# Editing a nanobody against ribosomal protein uL24

The target, bacterial large ribosomal subunit protein uL24: MRIKKGDTVLVIAGKNKGTKGDVLVAFPKDGKVLVSGVNVVTKHVKKTAEAAGQKIQKELPIDVSNVMLLDGEGKVSRVKYSENEKGKKVRVFTTTQKEVVENFKKA

The starting nanobody: EVQLQASGGGFVQPGGSLRLSCAASGATDDIYSMGWFRQAPGKEREFVSAITSGGIEHHYYADSVKGRFTISRDNSKNTVYLQMNSLRAEDTATYYCAWGYYPYGIGDYEYWGQGTQVTVSS

Predicted starting complex, target first:
Amino acid sequence: MRIKKGDTVLVIAGKNKGTKGDVLVAFPKDGKVLVSGVNVVTKHVKKTAEAAGQKIQKELPIDVSNVMLLDGEGKVSRVKYSENEKGKKVRVFTTTQKEVVENFKKA
Amino acid sequence: EVQLQASGGGFVQPGGSLRLSCAASGATDDIYSMGWFRQAPGKEREFVSAITSGGIEHHYYADSVKGRFTISRDNSKNTVYLQMNSLRAEDTATYYCAWGYYPYGIGDYEYWGQGTQVTVSS
């Protein structure tokens, strides 16, 4: 699955068509992604010792076929695999021919 | 390391407004979500609002504050704001800013500020 956490995407089909967001989680085995601001529901979170029980807004997964990547210029793009100068396999936008850069990083 | 300073709390009458600020020092582009939590005396800490700073900015709100509070950020100063309008007595709490990875719950946030007191009373 070529869509990964941290990618910026546009929803191209379904009830959320036209919404842009960041991929929060990818589920490669299921072909699904969580996208910020997309398919949002209210979920009741159970109280813990550290945190109150409360209703929060949370995204539900959508089919990865419903999204396309946005490139660094904000345009819809497909990606292809290529090799960078260090020999590492990377994703490259077909629109800009530039490497897909991580929008955020886990610590 | 990230250090957070929350400010802007105070004493206000019901229906009033306050703007909280959370200034970060040492912030890096590896932090995705910036949020506000609150804790009243004798209660557990609860989520209030979050803003994400990836390729697309998104805003998250607890149901209890939606429509009254607005989260925003200043890209040039690593500062997040919470505009609190139409304040109610139930909003009285210590408000904490936090920086982390996902905009959902307390466990998604790694860095925490000291908090700023908001008191809403006649």

Numbering is sequential along each chain, with no antibody scheme. The site is mostly strands with adjoining loops. The binder's CDR2 lies against target Thr8, Lys20 to Asp22, Ser36 and Gly37, while CDR3 reaches target Leu24, Lys58 and Glu59. Framework residues meet target Lys47, Ala52, Gln54 and Glu59.

None of these binders has been made or tested, so every structure and binding effect is a prediction. Each step is compared with the reference, the best design so far. Replacements are always in the binder.

## Step 1: D30Y + Y104N + I106R

Tyr104 rests against target Lys58 and hydrogen-bonds to Glu59. Ile106 grazes target Glu50 and Ala51, and Asp30 has no steady partner.

Predicted binding against the reference: a large advantage to the reference. The variant cannot be placed reliably. Asparagine may be too short to do the tyrosine's job, though the other replacements could contribute.

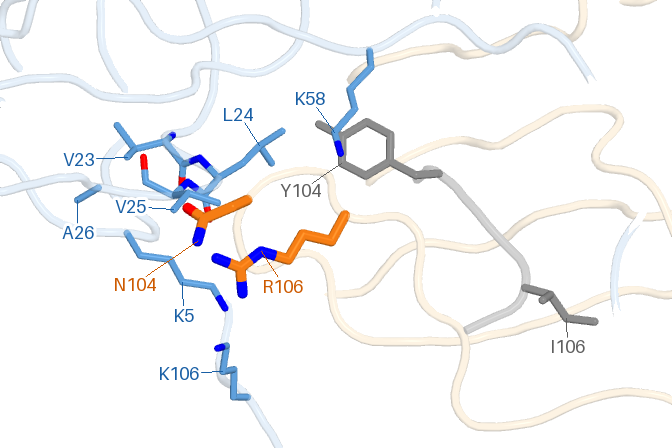
Y104N + I106R laid onto the reference pose near target Leu24 and Lys58, with old side chains gray, new ones orange and target residues blue. Dashes in these pictures mark polar contacts in a single prediction; the text goes by what most predictions agree on, which may be fewer bonds.

## Step 2: D29Y + I56F + Y101L

Ile56 sits on target Thr8, Lys20 and Gly21, its backbone bonded to Asp22. Asp29 brushes target Asn103 to Lys105, and Tyr101 meets target Ala107.

This variant is predicted to bind less strongly. Its contacts are uncertain, but a phenyl ring may fit poorly where the compact isoleucine sits.

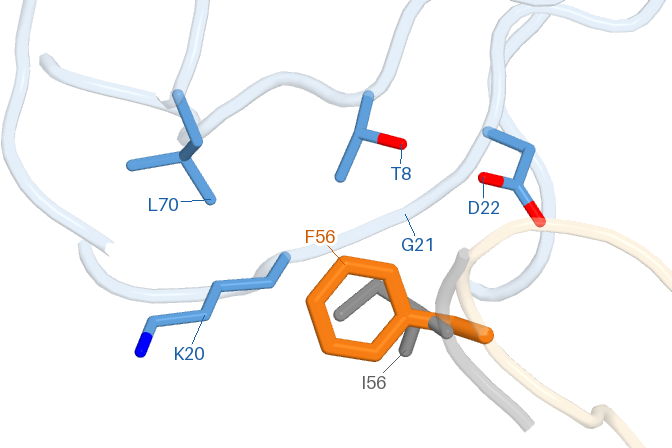
I56F beside target Thr8, Lys20 and Gly21.

## Step 3: D29S + H58K + I106L

His58 lies against target Ser36 and Gly37, hydrogen-bonding to the serine. Asp29 and Ile106 make only glancing contact.

With these replacements, the binder is expected to fall far behind the reference. No dependable pose emerges. A flexible, charged lysine may cover these small residues poorly.

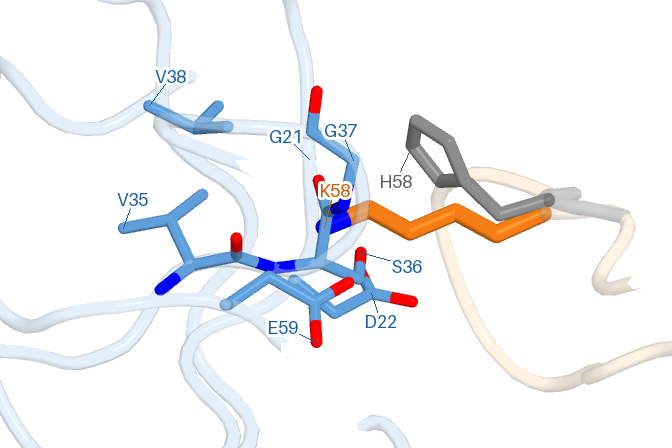
H58K laid onto the reference pose near target Ser36 and Gly37.

## Step 4: G54R + G55M + Y104F

Gly54 skims target Asp22, to which the Gly55 backbone hydrogen-bonds. Tyr104 bonds to target Glu59.

The computed comparison heavily favors the reference, and the variant's placement is unresolved. Losing the tyrosine hydroxyl could cost the bond to target Glu59, and arginine could crowd CDR2.

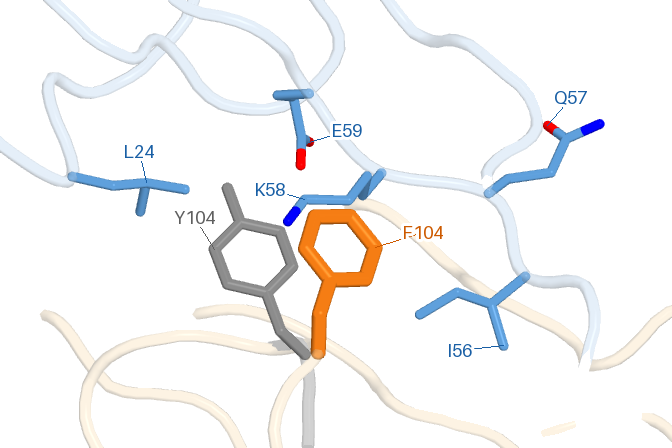
Y104F beside target Lys58 and Glu59.

## Step 5: D30M + G54V + I56T

Asp30 has no lasting contact, Gly54 borders target Asp22, and Ile56 covers the patch around target Thr8.

The variant probably binds much less strongly, going by the prediction. With no trustworthy pose, I can only infer that valine strains the loop or that threonine offers too little nonpolar surface.

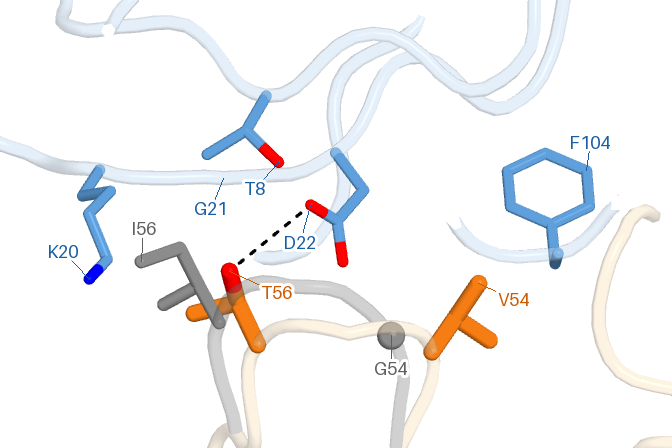
I56T + G54V near target Thr8, Lys20 and Asp22.

## Step 6: D29S + G55Y + Y102K

Tyr102 leans on target Leu24 and hydrogen-bonds to Lys5. Gly55 bonds to target Asp22, while Asp29 is peripheral.

Carrying this set, the binder is predicted to underperform the reference. Its pose is unclear, but the new lysine gives up an aromatic ring and could be repelled by target Lys5.

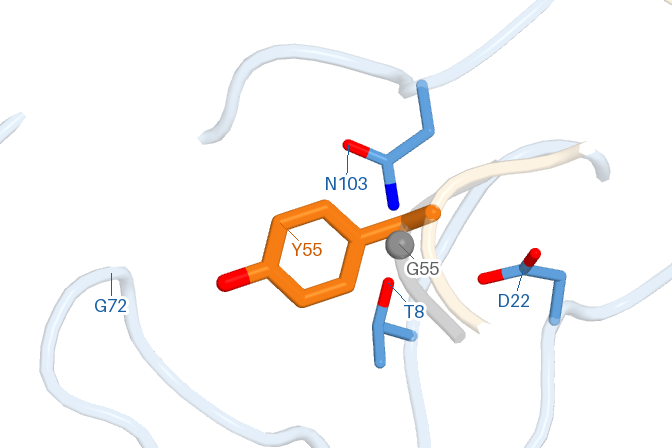
G55Y near target Thr8, Asp22 and Gly72.

## Step 7: D29L + G55A + Y102W

The same positions change: Asp29 by the target's C-terminal stretch, Gly55 at target Asp22, and Tyr102 at target Lys5 and Leu24.

Modelled binding: the reference leads by a wide margin. The new contacts cannot be read. Tryptophan may be too bulky here, although this step does not isolate it.

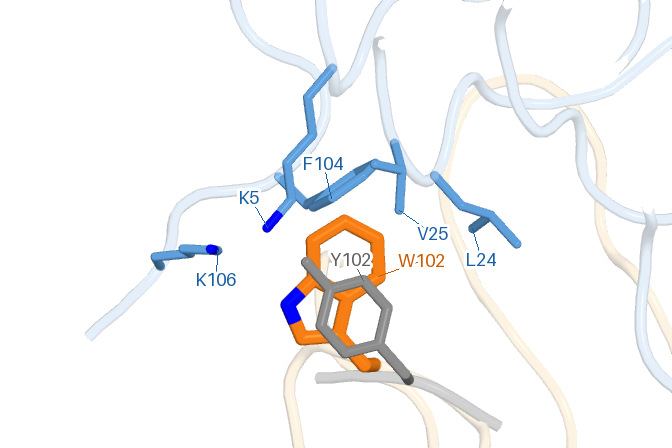
Y102W laid onto the reference pose near target Lys5, Leu24 and Val25.

## Step 8: D30S + Y32P + H58V

Neither Asp30 nor Tyr32 holds a steady contact. His58 covers target Ser36 and Gly37 and hydrogen-bonds to the former.

The variant is predicted to bind more strongly and becomes the reference, with all three replacements carried forward.

Ser30 hydrogen-bonds to the backbone of target Lys105 and touches Lys106, while Pro32 settles against target Phe104. Val58 still covers target Ser36 and Gly37, so the histidine's hydrogen bonds appear dispensable in this combination. Bringing CDR1 into the interface, perhaps stiffened by proline, plausibly helps, but no single replacement can take the credit.

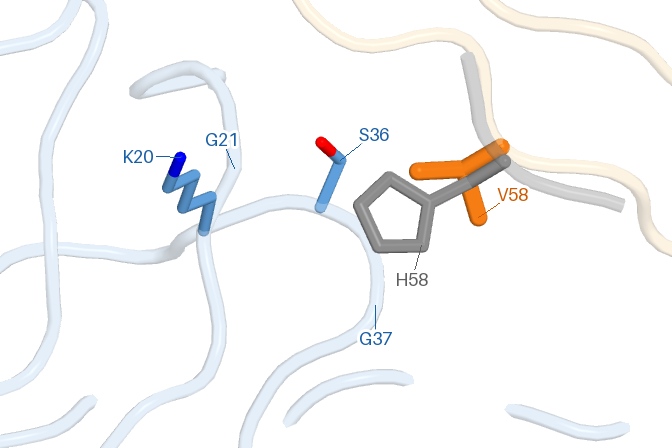
H58V beside target Ser36 and Gly37.

## Step 9: S30Q + G54Q

Ser30 engages target Lys105 and Lys106. Gly54 lightly contacts target Asp22, Asn103 and Phe104.

With both glutamines, the binder is expected to trail the reference badly. It has no convincing pose. The longer side chains may not fit where serine and glycine allow a close approach.

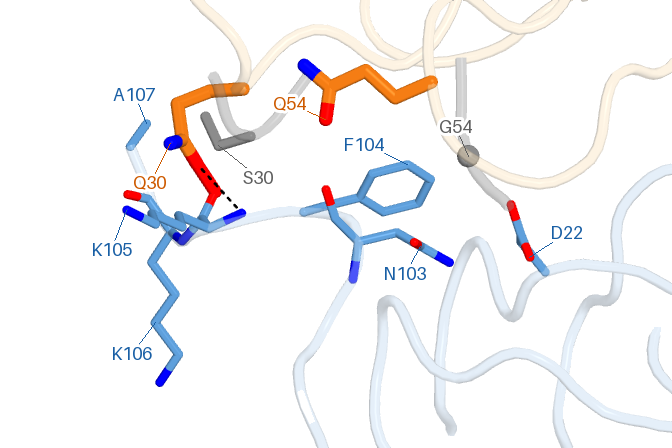
S30Q + G54Q near target Asp22 and Asn103 to Ala107.

## Step 10: D29A + P103L + Y104E

Asp29 grazes target Lys105, Pro103 grazes target Leu24, and Tyr104 lies along target Lys58 and Glu59.

Predicted binding: a large advantage to the reference. The geometry is uncertain, but glutamate removes the ring and could repel target Glu59. Losing proline may also loosen CDR3.

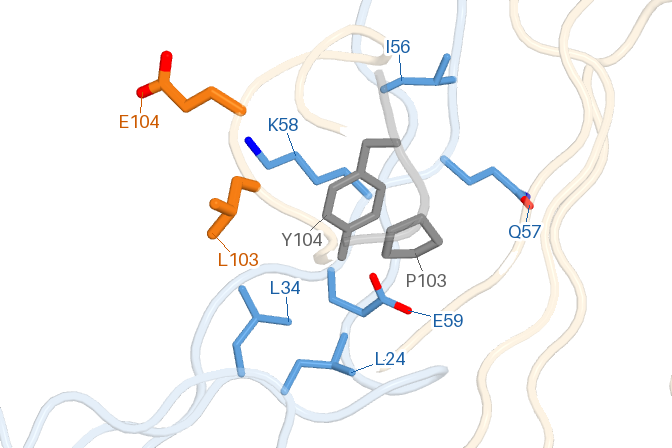
Y104E + P103L laid onto the reference pose near target Leu24, Lys58 and Glu59.

## Step 11: I56M + Y102V + Y104S

Ile56 occupies the target Thr8 patch, Tyr102 covers target Leu24 and Val25, and Tyr104 holds target Lys58 and Glu59.

This variant is computed to bind far less strongly and finds no reliable placement. Shrinking both tyrosines probably strips away much of CDR3's contact surface.

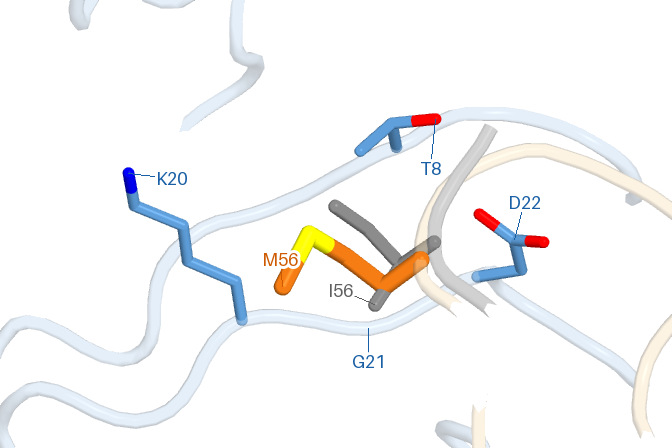
I56M beside target Thr8 and Lys20 to Asp22.

## Step 12: D29K + G54K + I56V

Asp29 skims target Lys105, Gly54 borders target Asp22, Asn103 and Phe104, and Ile56 rests on target Thr8, Lys20 and Gly21.

With this set included, the binder is predicted to fall well short of the reference. No clear pose shows why. Added positive charge near target lysines, crowding at position 54 and valine's shorter reach are all candidates.

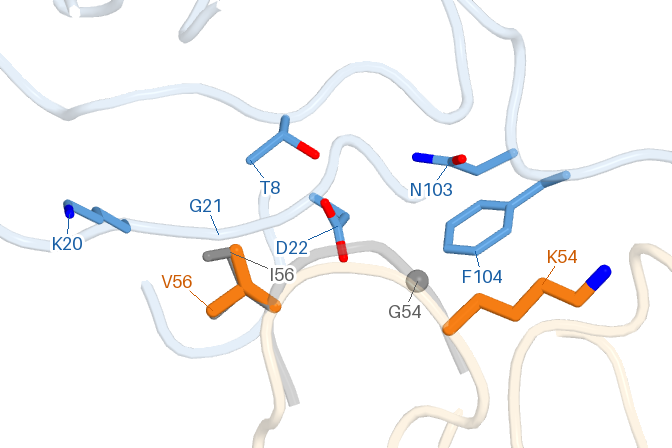
I56V + G54K near target Thr8, Asp22 and Phe104.

## Step 13: G55R + Y101M

Gly55 offers only its backbone hydrogen bond to target Asp22. Tyr101 now just brushes target Lys5.

Predicted binding against the reference: advantage to the variant. Both replacements enter the new reference.

Arg55 keeps the backbone bond, lies against target Thr8 and Gly72, and hydrogen-bonds to the backbone of target Asp71. Met101 remains marginal. Elsewhere, Ile56 gains packing against target Asp22, and binder Asp63 forms a salt bridge with target Lys55.

Arginine looks the likelier contributor, though it is not tested alone. Its long side chain ends in hydrogen-bond donors that suit backbone carbonyls, a reach and chemistry that methionine, tyrosine and alanine may not match.

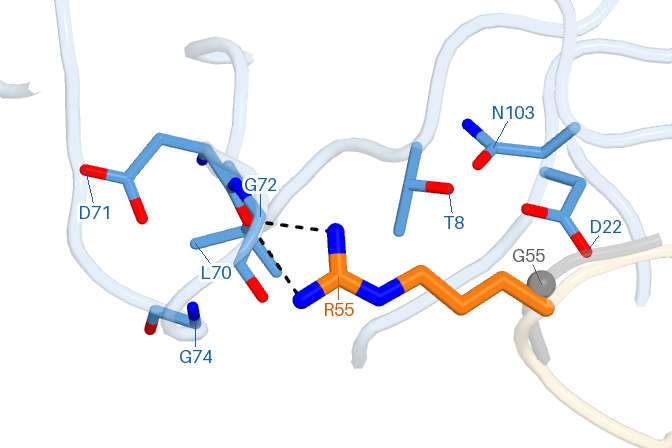
G55R among target Thr8, Asp22, Asp71 and Gly72.

## Step 14: S30K + P32Y + T52N

Ser30 and Pro32 both rest on target Phe104, with the serine now bonded to its backbone. Thr52 grazes target Ser36.

The variant is predicted to bind much less strongly.

The pose shifts. Lys30 meets target Ala107, Tyr32 has no steady partner, and Asn52 only skims target Asp22 and Ser36. Tyr102 gains contact with target Leu24, but Arg55 loses target Asp71 and Gly72, and the binder's Asp63 salt bridge breaks. Releasing target Phe104 may unsettle the wider interface.

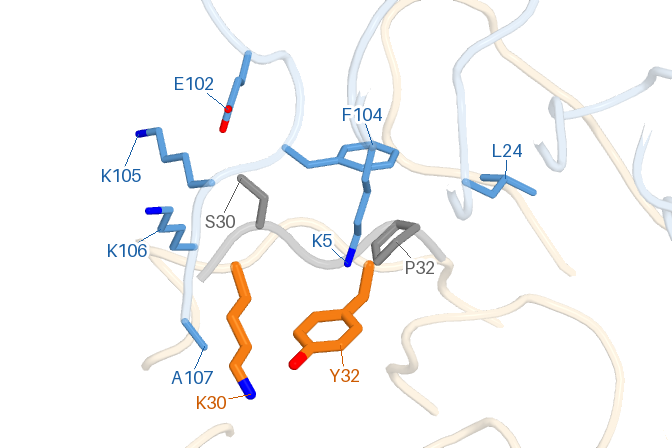
S30K + P32Y near target Phe104 to Ala107.

## Step 15: G54S + Y102L + Y104L

Gly54 borders target Asp22, and Tyr102 leans on target Val25. Tyr104 spans target Gln57 to Glu59, bonding to the glutamate's backbone and side chain.

With these replacements, expect the binder to lag far behind the reference. Its contacts are unresolved, but leucine has neither a flat ring nor a hydroxyl, so hydrophobicity alone may be insufficient.

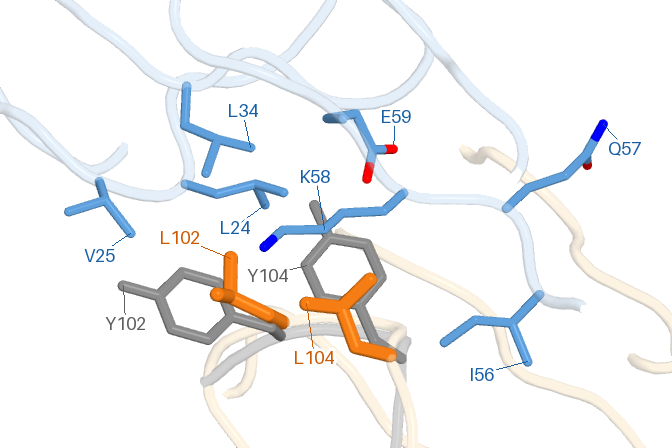
Y104L + Y102L near target Val25 and Gln57 to Glu59.

## Step 16: I31L + S33A + M101D

Ile31 and Ser33 have no steady target contact, and Met101 only brushes target Lys5.

The computed advantage goes to the variant, which becomes the reference with all three replacements.

None of the new residues contacts the target steadily, so direct contacts do not explain the gain. Tyr102, however, adds packing against target Leu24 and Leu34. The loops may settle differently, or aspartate's negative charge may suit this lysine-rich target.

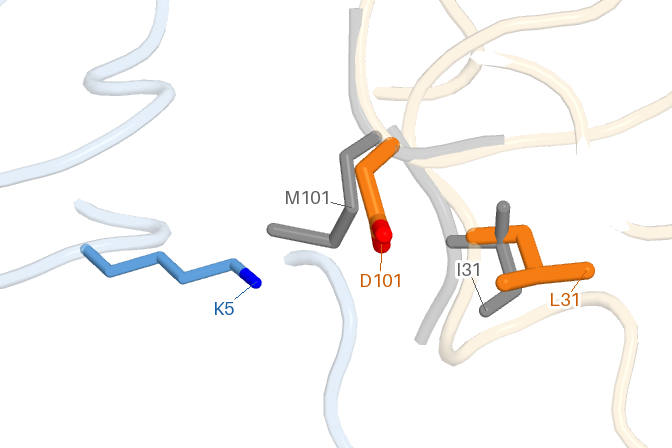
M101D + I31L with target Lys5.

## Step 17: G54S + I56S + Y104F

Gly54 borders target Asp22, Ile56 covers target Thr8 and Lys20 to Asp22, and Tyr104 hydrogen-bonds to target Glu59.

This variant is predicted to bind far less strongly and has no dependable pose. Serine likely sacrifices the isoleucine's packing, while phenylalanine keeps the ring but cannot hydrogen-bond through its side chain.

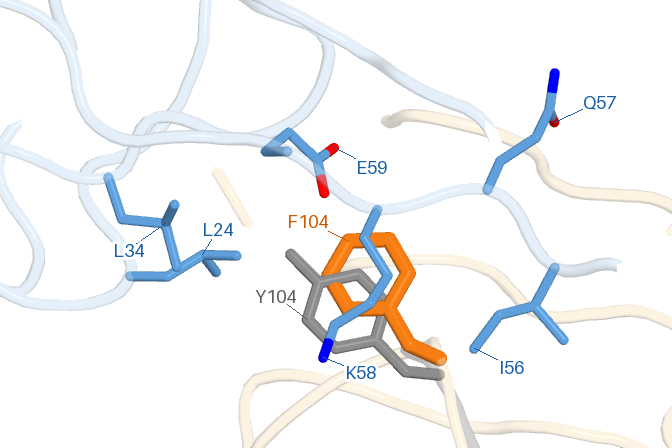
Y104F laid onto the reference pose near target Gln57, Lys58 and Glu59.

## The resulting design

The best design is the step 16 variant, which differs from the start by D30S + I31L + Y32P + S33A + G55R + H58V + Y101D. It is predicted to bind far better than the start, and its interface is modelled with confidence.

Its sequence: EVQLQASGGGFVQPGGSLRLSCAASGATDSLPAMGWFRQAPGKEREFVSAITSGRIEVHYYADSVKGRFTISRDNSKNTVYLQMNSLRAEDTATYYCAWGDYPYGIGDYEYWGQGTQVTVSS

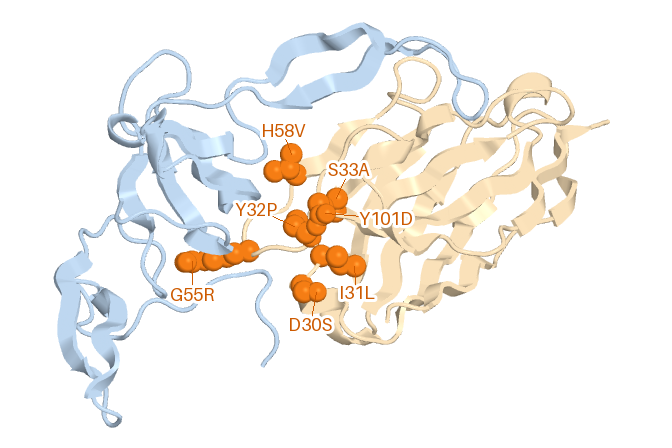
The final complex, with the target pale blue, the binder pale orange and side chains that differ from the start as orange spheres.

## What this target wants from a binder

The predictions favor keeping Ile56 on target Thr8 and Lys20 to Asp22, Tyr102 on the nonpolar target Leu24, Val25 and Leu34, and Tyr104 along target Gln57 to Glu59, with its hydroxyl available for bonding. They also favor glycine at binder position 54. Every variant replacing any of these fares worse, although always alongside other replacements.

Around that core, the favored design has Pro32 against target Phe104, a compact Val58 over target Ser36 and Gly37, and a long hydrogen-bond donor, Arg55, reaching the backbone of target Leu70 and Asp71. The framework, never varied here, adds salt bridges from Glu44 to target Lys47 and from Asp63 to target Lys55, plus hydrogen bonds from binder Tyr60 and the backbones of binder Arg45 and Phe47.

The predictions argue against adding a side chain at binder position 54, resizing Ile56, putting long side chains at position 30, or exchanging Tyr102 or Tyr104, even for another aromatic residue.